Designing a minibinder against endoribonuclease YbeY

A phenylalanine on a loop of the bacterial endoribonuclease YbeY, flanked by a glutamate and an isoleucine, was the most distinctive residue of this site. Nearby lay hydrophobic side chains from the target's strands and a helix rich in arginine and lysine.

Target sequence: MPKVQIRNLQRKMVDTEFLGKVASMVLNDNLASRKKKEISIALVDIKRMARLNEKFRRVKEPTDVLAFPLGGEFISTENLLGEVVVSVDKAEEQARERGHSLESELALLTVHGVLHLLGYTDEDEDKRKIMQDKEEKILHFFRIELSSERREINEREKE

Starting binder sequence: MEEKSEEERLRERLRREFRKFYEEMLEAAEKYPDVEDIIWEAYLLFVAAVASAENIEEFKEDLRELRRSFDRLVKRLKKQ

Structure prediction before any mutation:
């Protein structure tokens, strides 16, 4: 069975057991059941997210979720797929804008980040559709329905 | 000759250092629960650095800096 470790490094109350179940479902739906894989998820405030984004300067501006896959050519860990970092502050802001709960938004961002650790991308329309379909499948299992504006969540980059 | 390149030997050393550092962080988090958040912040920075390195020299410098910072933290914790 895959292992999901979630660390709440910010002050707002979050149901980490629920998010753990969401992440586990993504892994179970996308991994061979014989392999033991791990992921780590960190829930952070906007200051910590900004520091990570600034220090590591990827193509994205400060954002709602970052994925740090491990297993590249320089360092390979056999069990740890990587880390997902979710800004609870940004998720709360986005949940208000889209008219759904913080928990629903955190679930979406968790699914999105874990799919990136599994190698999915959203760099073109076809790949984006594949990710969105997988996100919808997982969220539907947890009875989460989101607005038709899921594309804005997946492409939130600057602002 | 069966010699590994300088780069491959460096990769192997860095992999060992990565595993050792990871294990030390886990031990510190268990031993010093009062500062667990600080230790997990260091872990997060470590994972982000490893995942973001574009070349082996960048990874080496990131690991060296994180190792120094963590060693200073642990030294302070042992004095208390």

The 80-residue binder had three helices. The first and third reached the target's loop around F74 and I75, while the second ran across the target's L52, F56, F68 and L70, with binder E41 forming a salt bridge to target R48. All structures and outcomes here were computed rather than measured, so real binding may differ.

The first mutant, V50->S, was predicted to improve binding and became the best design so far. In the binder's second helix, valine had rested against the target's L70 and I75, whereas serine only grazed I75. Meanwhile, binder L45 gained contact with target L52, and binder F46 with target I75. Giving up a branched side chain may have let the helix settle differently.

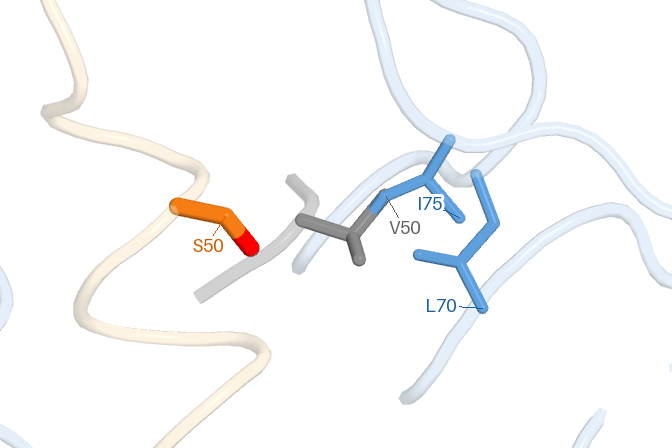
V50->S near target L70 and I75, with the old side chain in gray, the new one in orange and target residues in blue. Each close-up shows one of several predicted models, with close polar atoms joined by dashes; the text counts only contacts that most of the models share.

R11->A/W40->V scored far below the best design so far and was discarded. In the binder's first helix, R11 had formed a salt bridge with target E73, which alanine could not replace. In the second, the broad ring of W40 had covered the target's R7 and L9, but valine reached only L9. Either loss could have contributed.

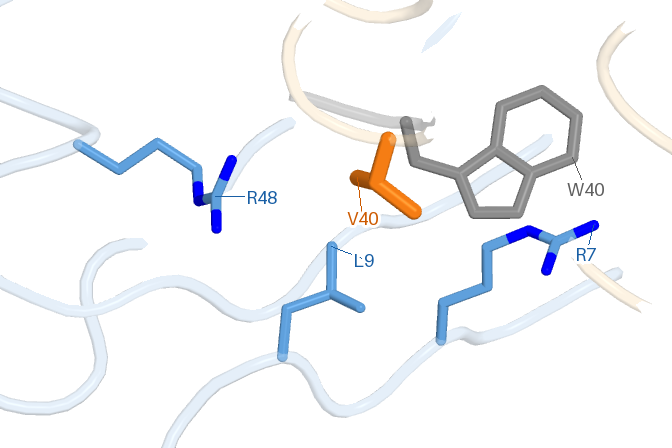
W40->V with target R7, L9 and R48.

I56->S/F59->L left predicted binding about the same and was not kept. Both third-helix residues lost their hold on the target's loop: position 56 left F74, and position 59 left F74 and I75. The binder shifted, bringing its F18 against target L70 and its Y43 into a hydrogen bond with target S40, which perhaps compensated.

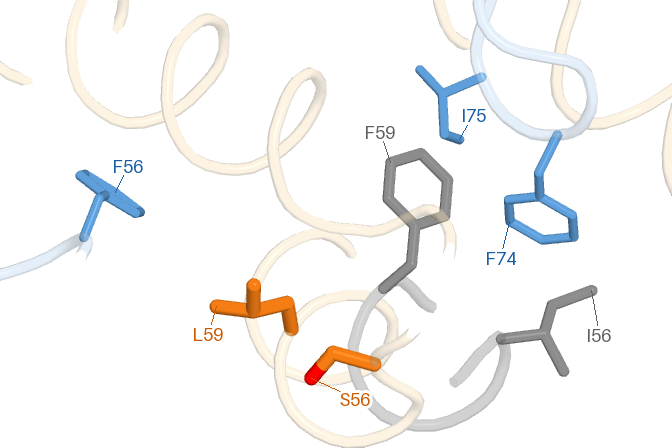
I56->S/F59->L with target F56, F74 and I75.

I56->M/L63->Y was predicted to stabilize the complex, and both substitutions were carried forward. Methionine lay against target F74, as isoleucine had, while binder position 63 made no lasting target contact before or after. Binder F18 moved from target I75 to F74, and binder D37 lost its salt bridge to target R48. Flexible methionine may have suited the aromatic ring better, but an indirect effect of the tyrosine was equally possible.

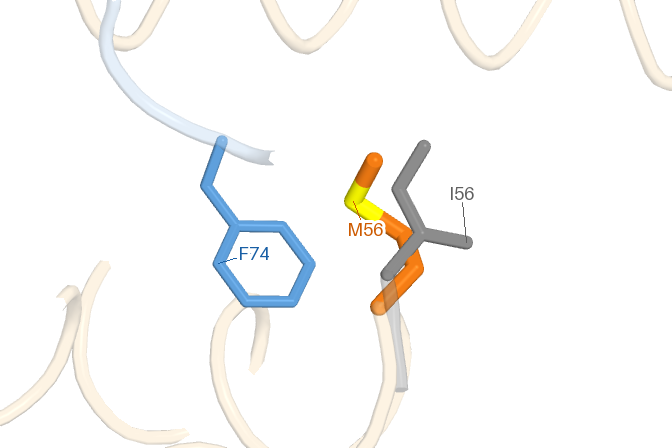
I56->M beside target F74.

With A48->M, predicted binding was weaker, so alanine stayed. This second-helix alanine had touched the target's F68, and methionine reached L52 and F56 as well. More contact did not make a better design, possibly because the longer side chain crowded a place where the helix lay close to the target.

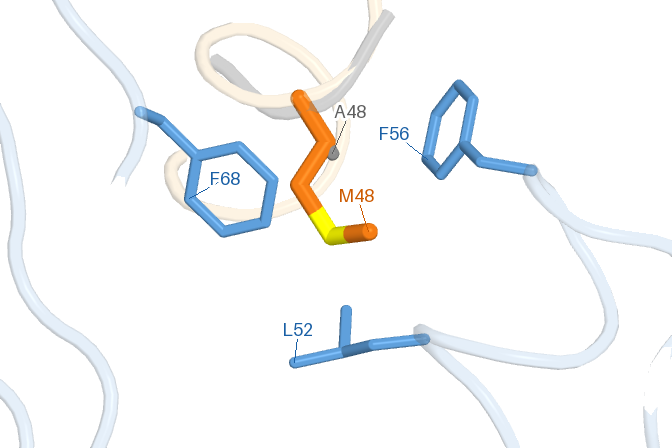
A48->M among target L52, F56 and F68.

R15->F/L26->Q was predicted to impair binding and was dropped. In the binder's first helix, R15 had donated a hydrogen bond to the backbone of target E73. Phenylalanine lay against the target's F74 and S76 instead, but its ring could not supply that bond. Binder position 26 only brushed target R7 in either form. The lost hydrogen bond was a plausible cause, though the glutamine might also have disturbed the binder's fold.

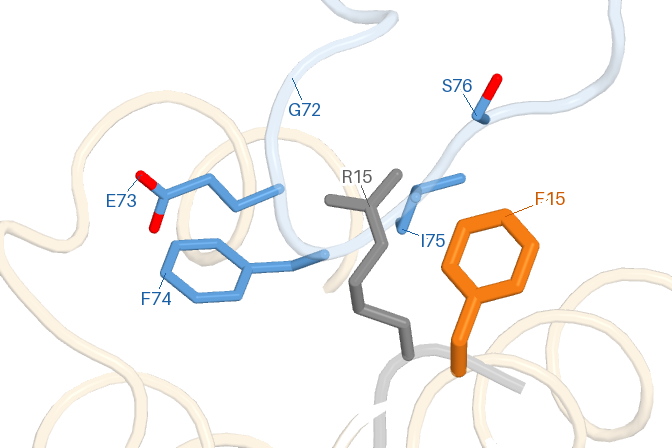
R15->F beside the target loop from G72 to S76.

For S50->I/R64->L, the prediction was a large loss of binding, and neither substitution was kept. Isoleucine touched the target's L70 and I75, much as the original valine had, while binder position 64 stayed clear of the target. Elsewhere, binder F18 lost target F74, binder Y22 lost target L80, and binder Y43 came away from target E83. A stiff, branched residue at position 50 may have unsettled its surroundings.

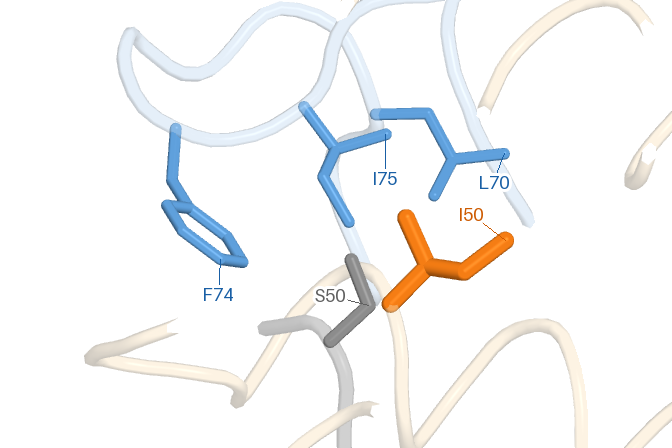
S50->I with target L70, F74 and I75.

Y22->M/A51->K scored above the best design so far and replaced it. Alanine at binder position 51 had touched only target F68. Lysine lay along the target's F56, F68 and P69 and hydrogen-bonded to the P69 backbone, a reminder that it offers a long nonpolar stem as well as a charged tip. In the first helix, position 22 exchanged target L80 for I75, and in the second, D37 regained its salt bridge to target R48. Either substitution could have driven the gain.

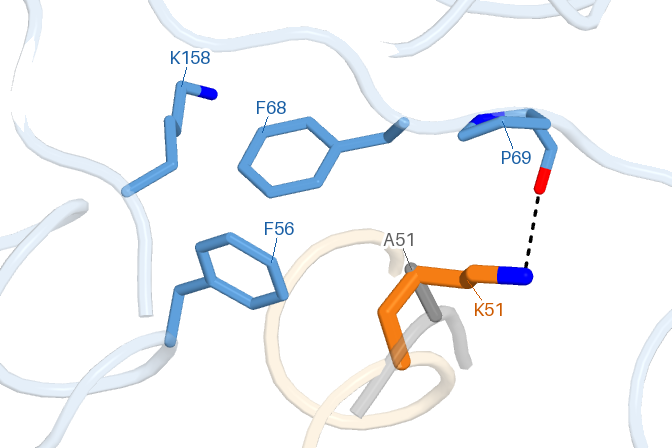
A51->K with target F56, F68, P69 and K158.

A49->E/K60->R was predicted to destabilize the complex and was set aside. Binder A49 had sat against target K55, and glutamate made only glancing contact with it despite the opposite charge. The salt bridge from binder D62 to K55 also disappeared, while binder position 60 had no lasting target contact in either form. The glutamate may have disrupted an existing arrangement around the lysine.

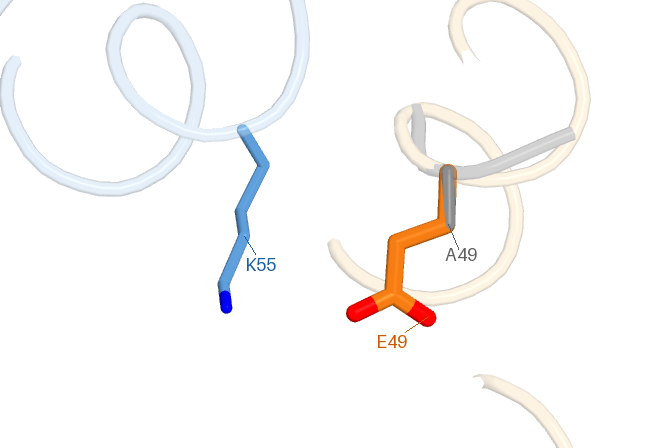
A49->E beside target K55.

R64->L on its own made little difference to predicted binding, and arginine was retained. Neither side chain engaged the target from this third-helix position. That pointed to S50->I as the likelier cause of the earlier large loss, although the surrounding design had changed in between.

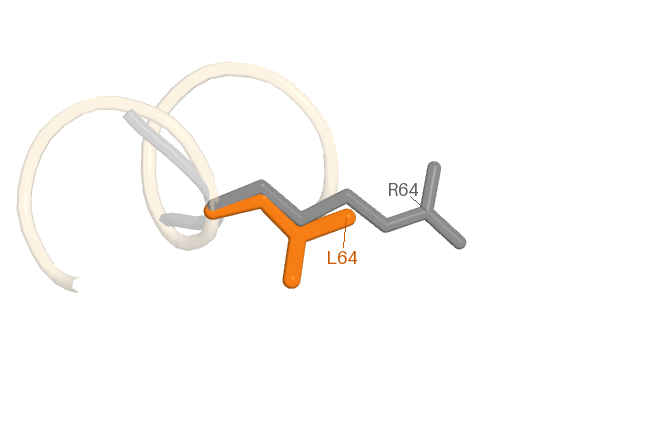
R64->L, with no target residue close enough to be drawn.

Predicted binding was weaker for R11->K/A49->I, which was not adopted. Lysine preserved the salt bridge to target E73 but lacked the arginine's backbone hydrogen bond and close fit against that residue. Isoleucine still touched target K55, yet neighboring binder A48 no longer did, and binder R15 lost the target's G72 and F74. Charge alone may have been insufficient at position 11, or the extra bulk at 49 may have interfered.

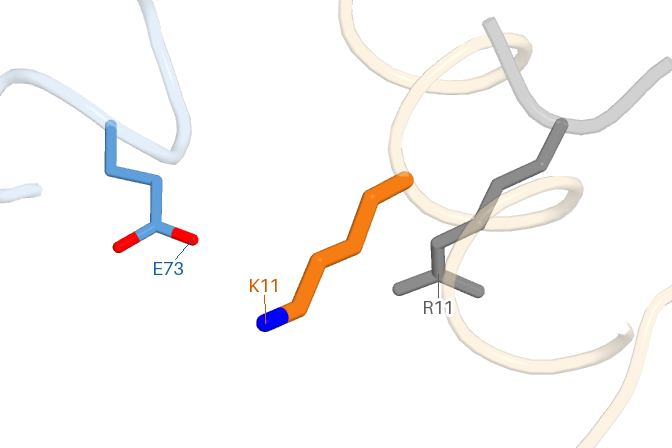
R11->K beside target E73, with the old binder laid onto the new pose.

R19->W/A48->F was predicted to impair binding severely and was rejected. Binder R19 had only skimmed target S76, and tryptophan settled against T77. At binder position 48, phenylalanine met target F56 but gave up the alanine's contacts with K55 and F68. Binder L44 also lost target V85, and binder L45 lost target L52. Together with the methionine result, this suggested little room at position 48, though the tryptophan's share was unknown.

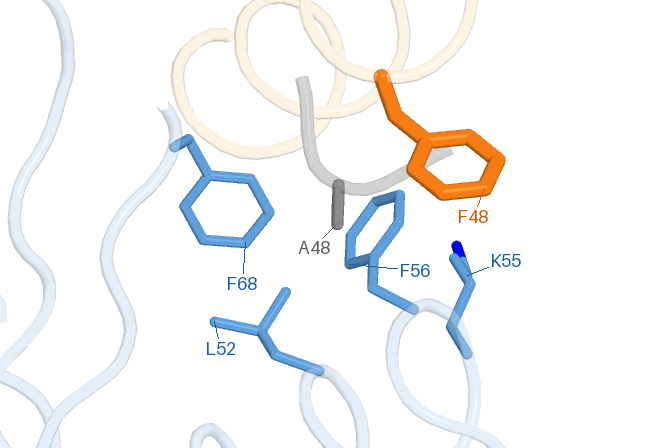
A48->F with target L52, K55, F56 and F68.

D37->Y/S50->L scored far below the best design so far and went no further. The binder could not be placed reliably, so no new contacts could be read. Tyrosine removed the charge that had paired binder D37 with target R48, and leucine put an aliphatic side chain back beside target I75. Since an earlier mutant had improved while losing that salt bridge, its absence alone seemed an incomplete explanation.

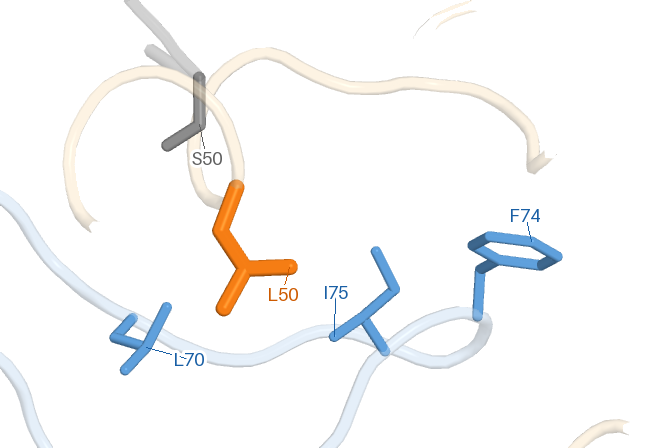
S50->L with target L70, F74 and I75.

S50->W was predicted to bind about as well as the best design so far, and serine remained. Tryptophan lay against the target's F74 and I75 and hydrogen-bonded to E73. In exchange, binder R11 lost its salt bridge to E73, and binder R15 moved its backbone hydrogen bonding from the target's G72 and E73 to F74. Gains and losses apparently balanced, so size alone could not explain the preferences at position 50. Notably, both serine and tryptophan can donate a hydrogen bond, unlike valine, isoleucine and leucine.

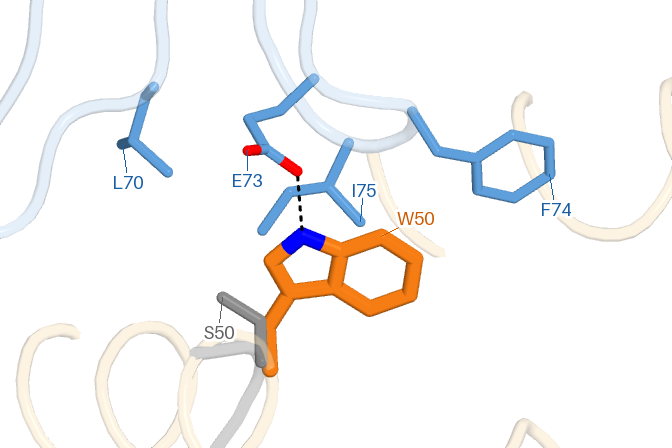
S50->W with target L70, E73, F74 and I75.

E41->K was predicted to destabilize the complex greatly, and the glutamate was kept. From the binder's second helix, it had formed salt bridges with the target's R48 and R51. With lysine there, no dependable binding arrangement emerged. Placing a positive charge opposite these arginines most likely turned attraction into repulsion.

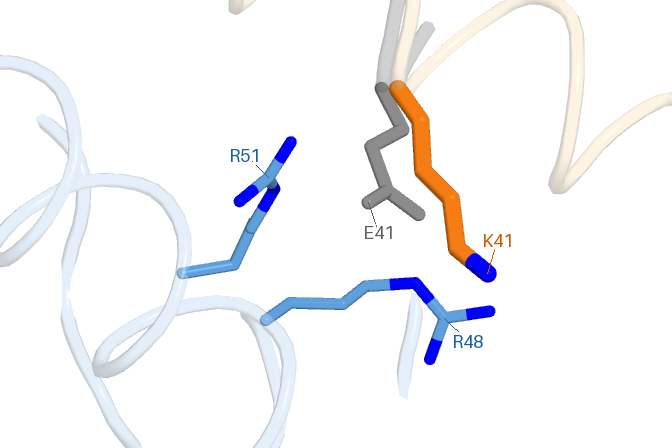
E41->K facing target R48 and R51.

K51->A/E57->P scored below the best design so far and was not carried forward. Alanine still touched the target's F68 and P69 but lost F56 and the hydrogen bond to the P69 backbone. Binder position 57 had no lasting target contact in either form. The result was consistent with a useful role for the lysine, but proline could also have altered the binder's third helix.

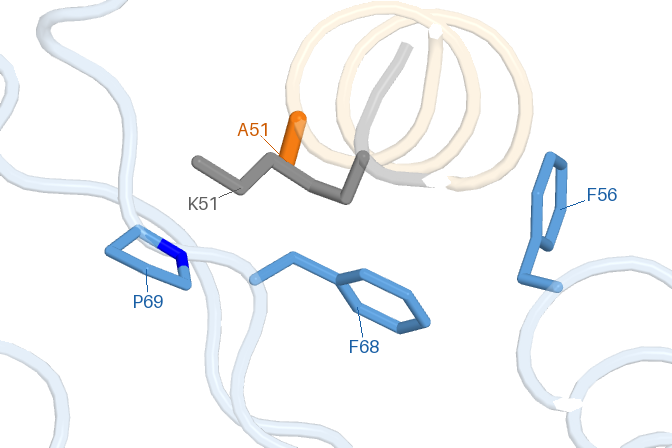
K51->A with target F56, F68 and P69.

The best design overall was therefore the one reached with Y22->M/A51->K. It differed from the start by Y22->M/V50->S/A51->K/I56->M/L63->Y, had a confidently modelled interface, and was predicted to bind far better.

Final binder sequence: MEEKSEEERLRERLRREFRKFMEEMLEAAEKYPDVEDIIWEAYLLFVAASKSAENMEEFKEDYRELRRSFDRLVKRLKKQ

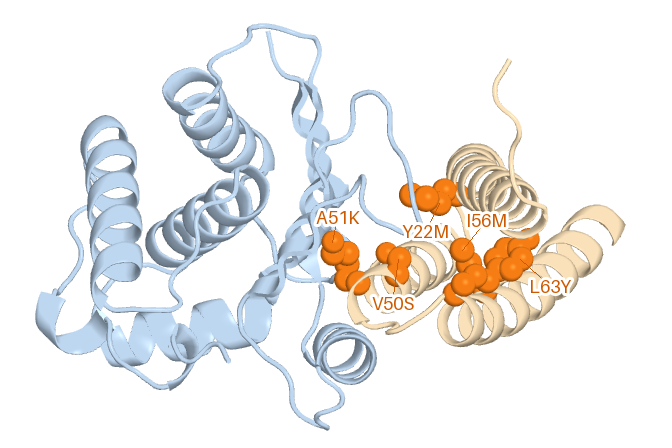
The final complex, with the target in pale blue, the binder in pale orange and side chains that differ from the start as orange spheres.

The predictions favored a binder that met the target's loop with both polar and nonpolar groups. Arginines at binder positions 11 and 15 engaged the target's E73 and the nearby backbone, while binder F18, M22, F46, M56 and F59 surrounded the target's F74 and I75, although shrinking 56 and 59 together was tolerated. Along the second helix, binder W40 covered target R7 and L9, and binder L44, L45 and V47 met the hydrophobic surface formed by target L52, F68, L70 and V85.

The clearest preference was for an acid at binder position 41, facing target R48 and R51, with binder D37 alongside. The predictions also favored alanine at binder position 48 and serine at 50, where tryptophan was tolerated. Less certainly, because they were changed only in pairs, they favored alanine at 49 and, at 51, a lysine able to reach the target's P69 backbone. The changes to avoid were a positive charge at 41, added bulk at 48 and probably 49, branched aliphatic residues at 50, and probably replacement of the arginines facing the loop.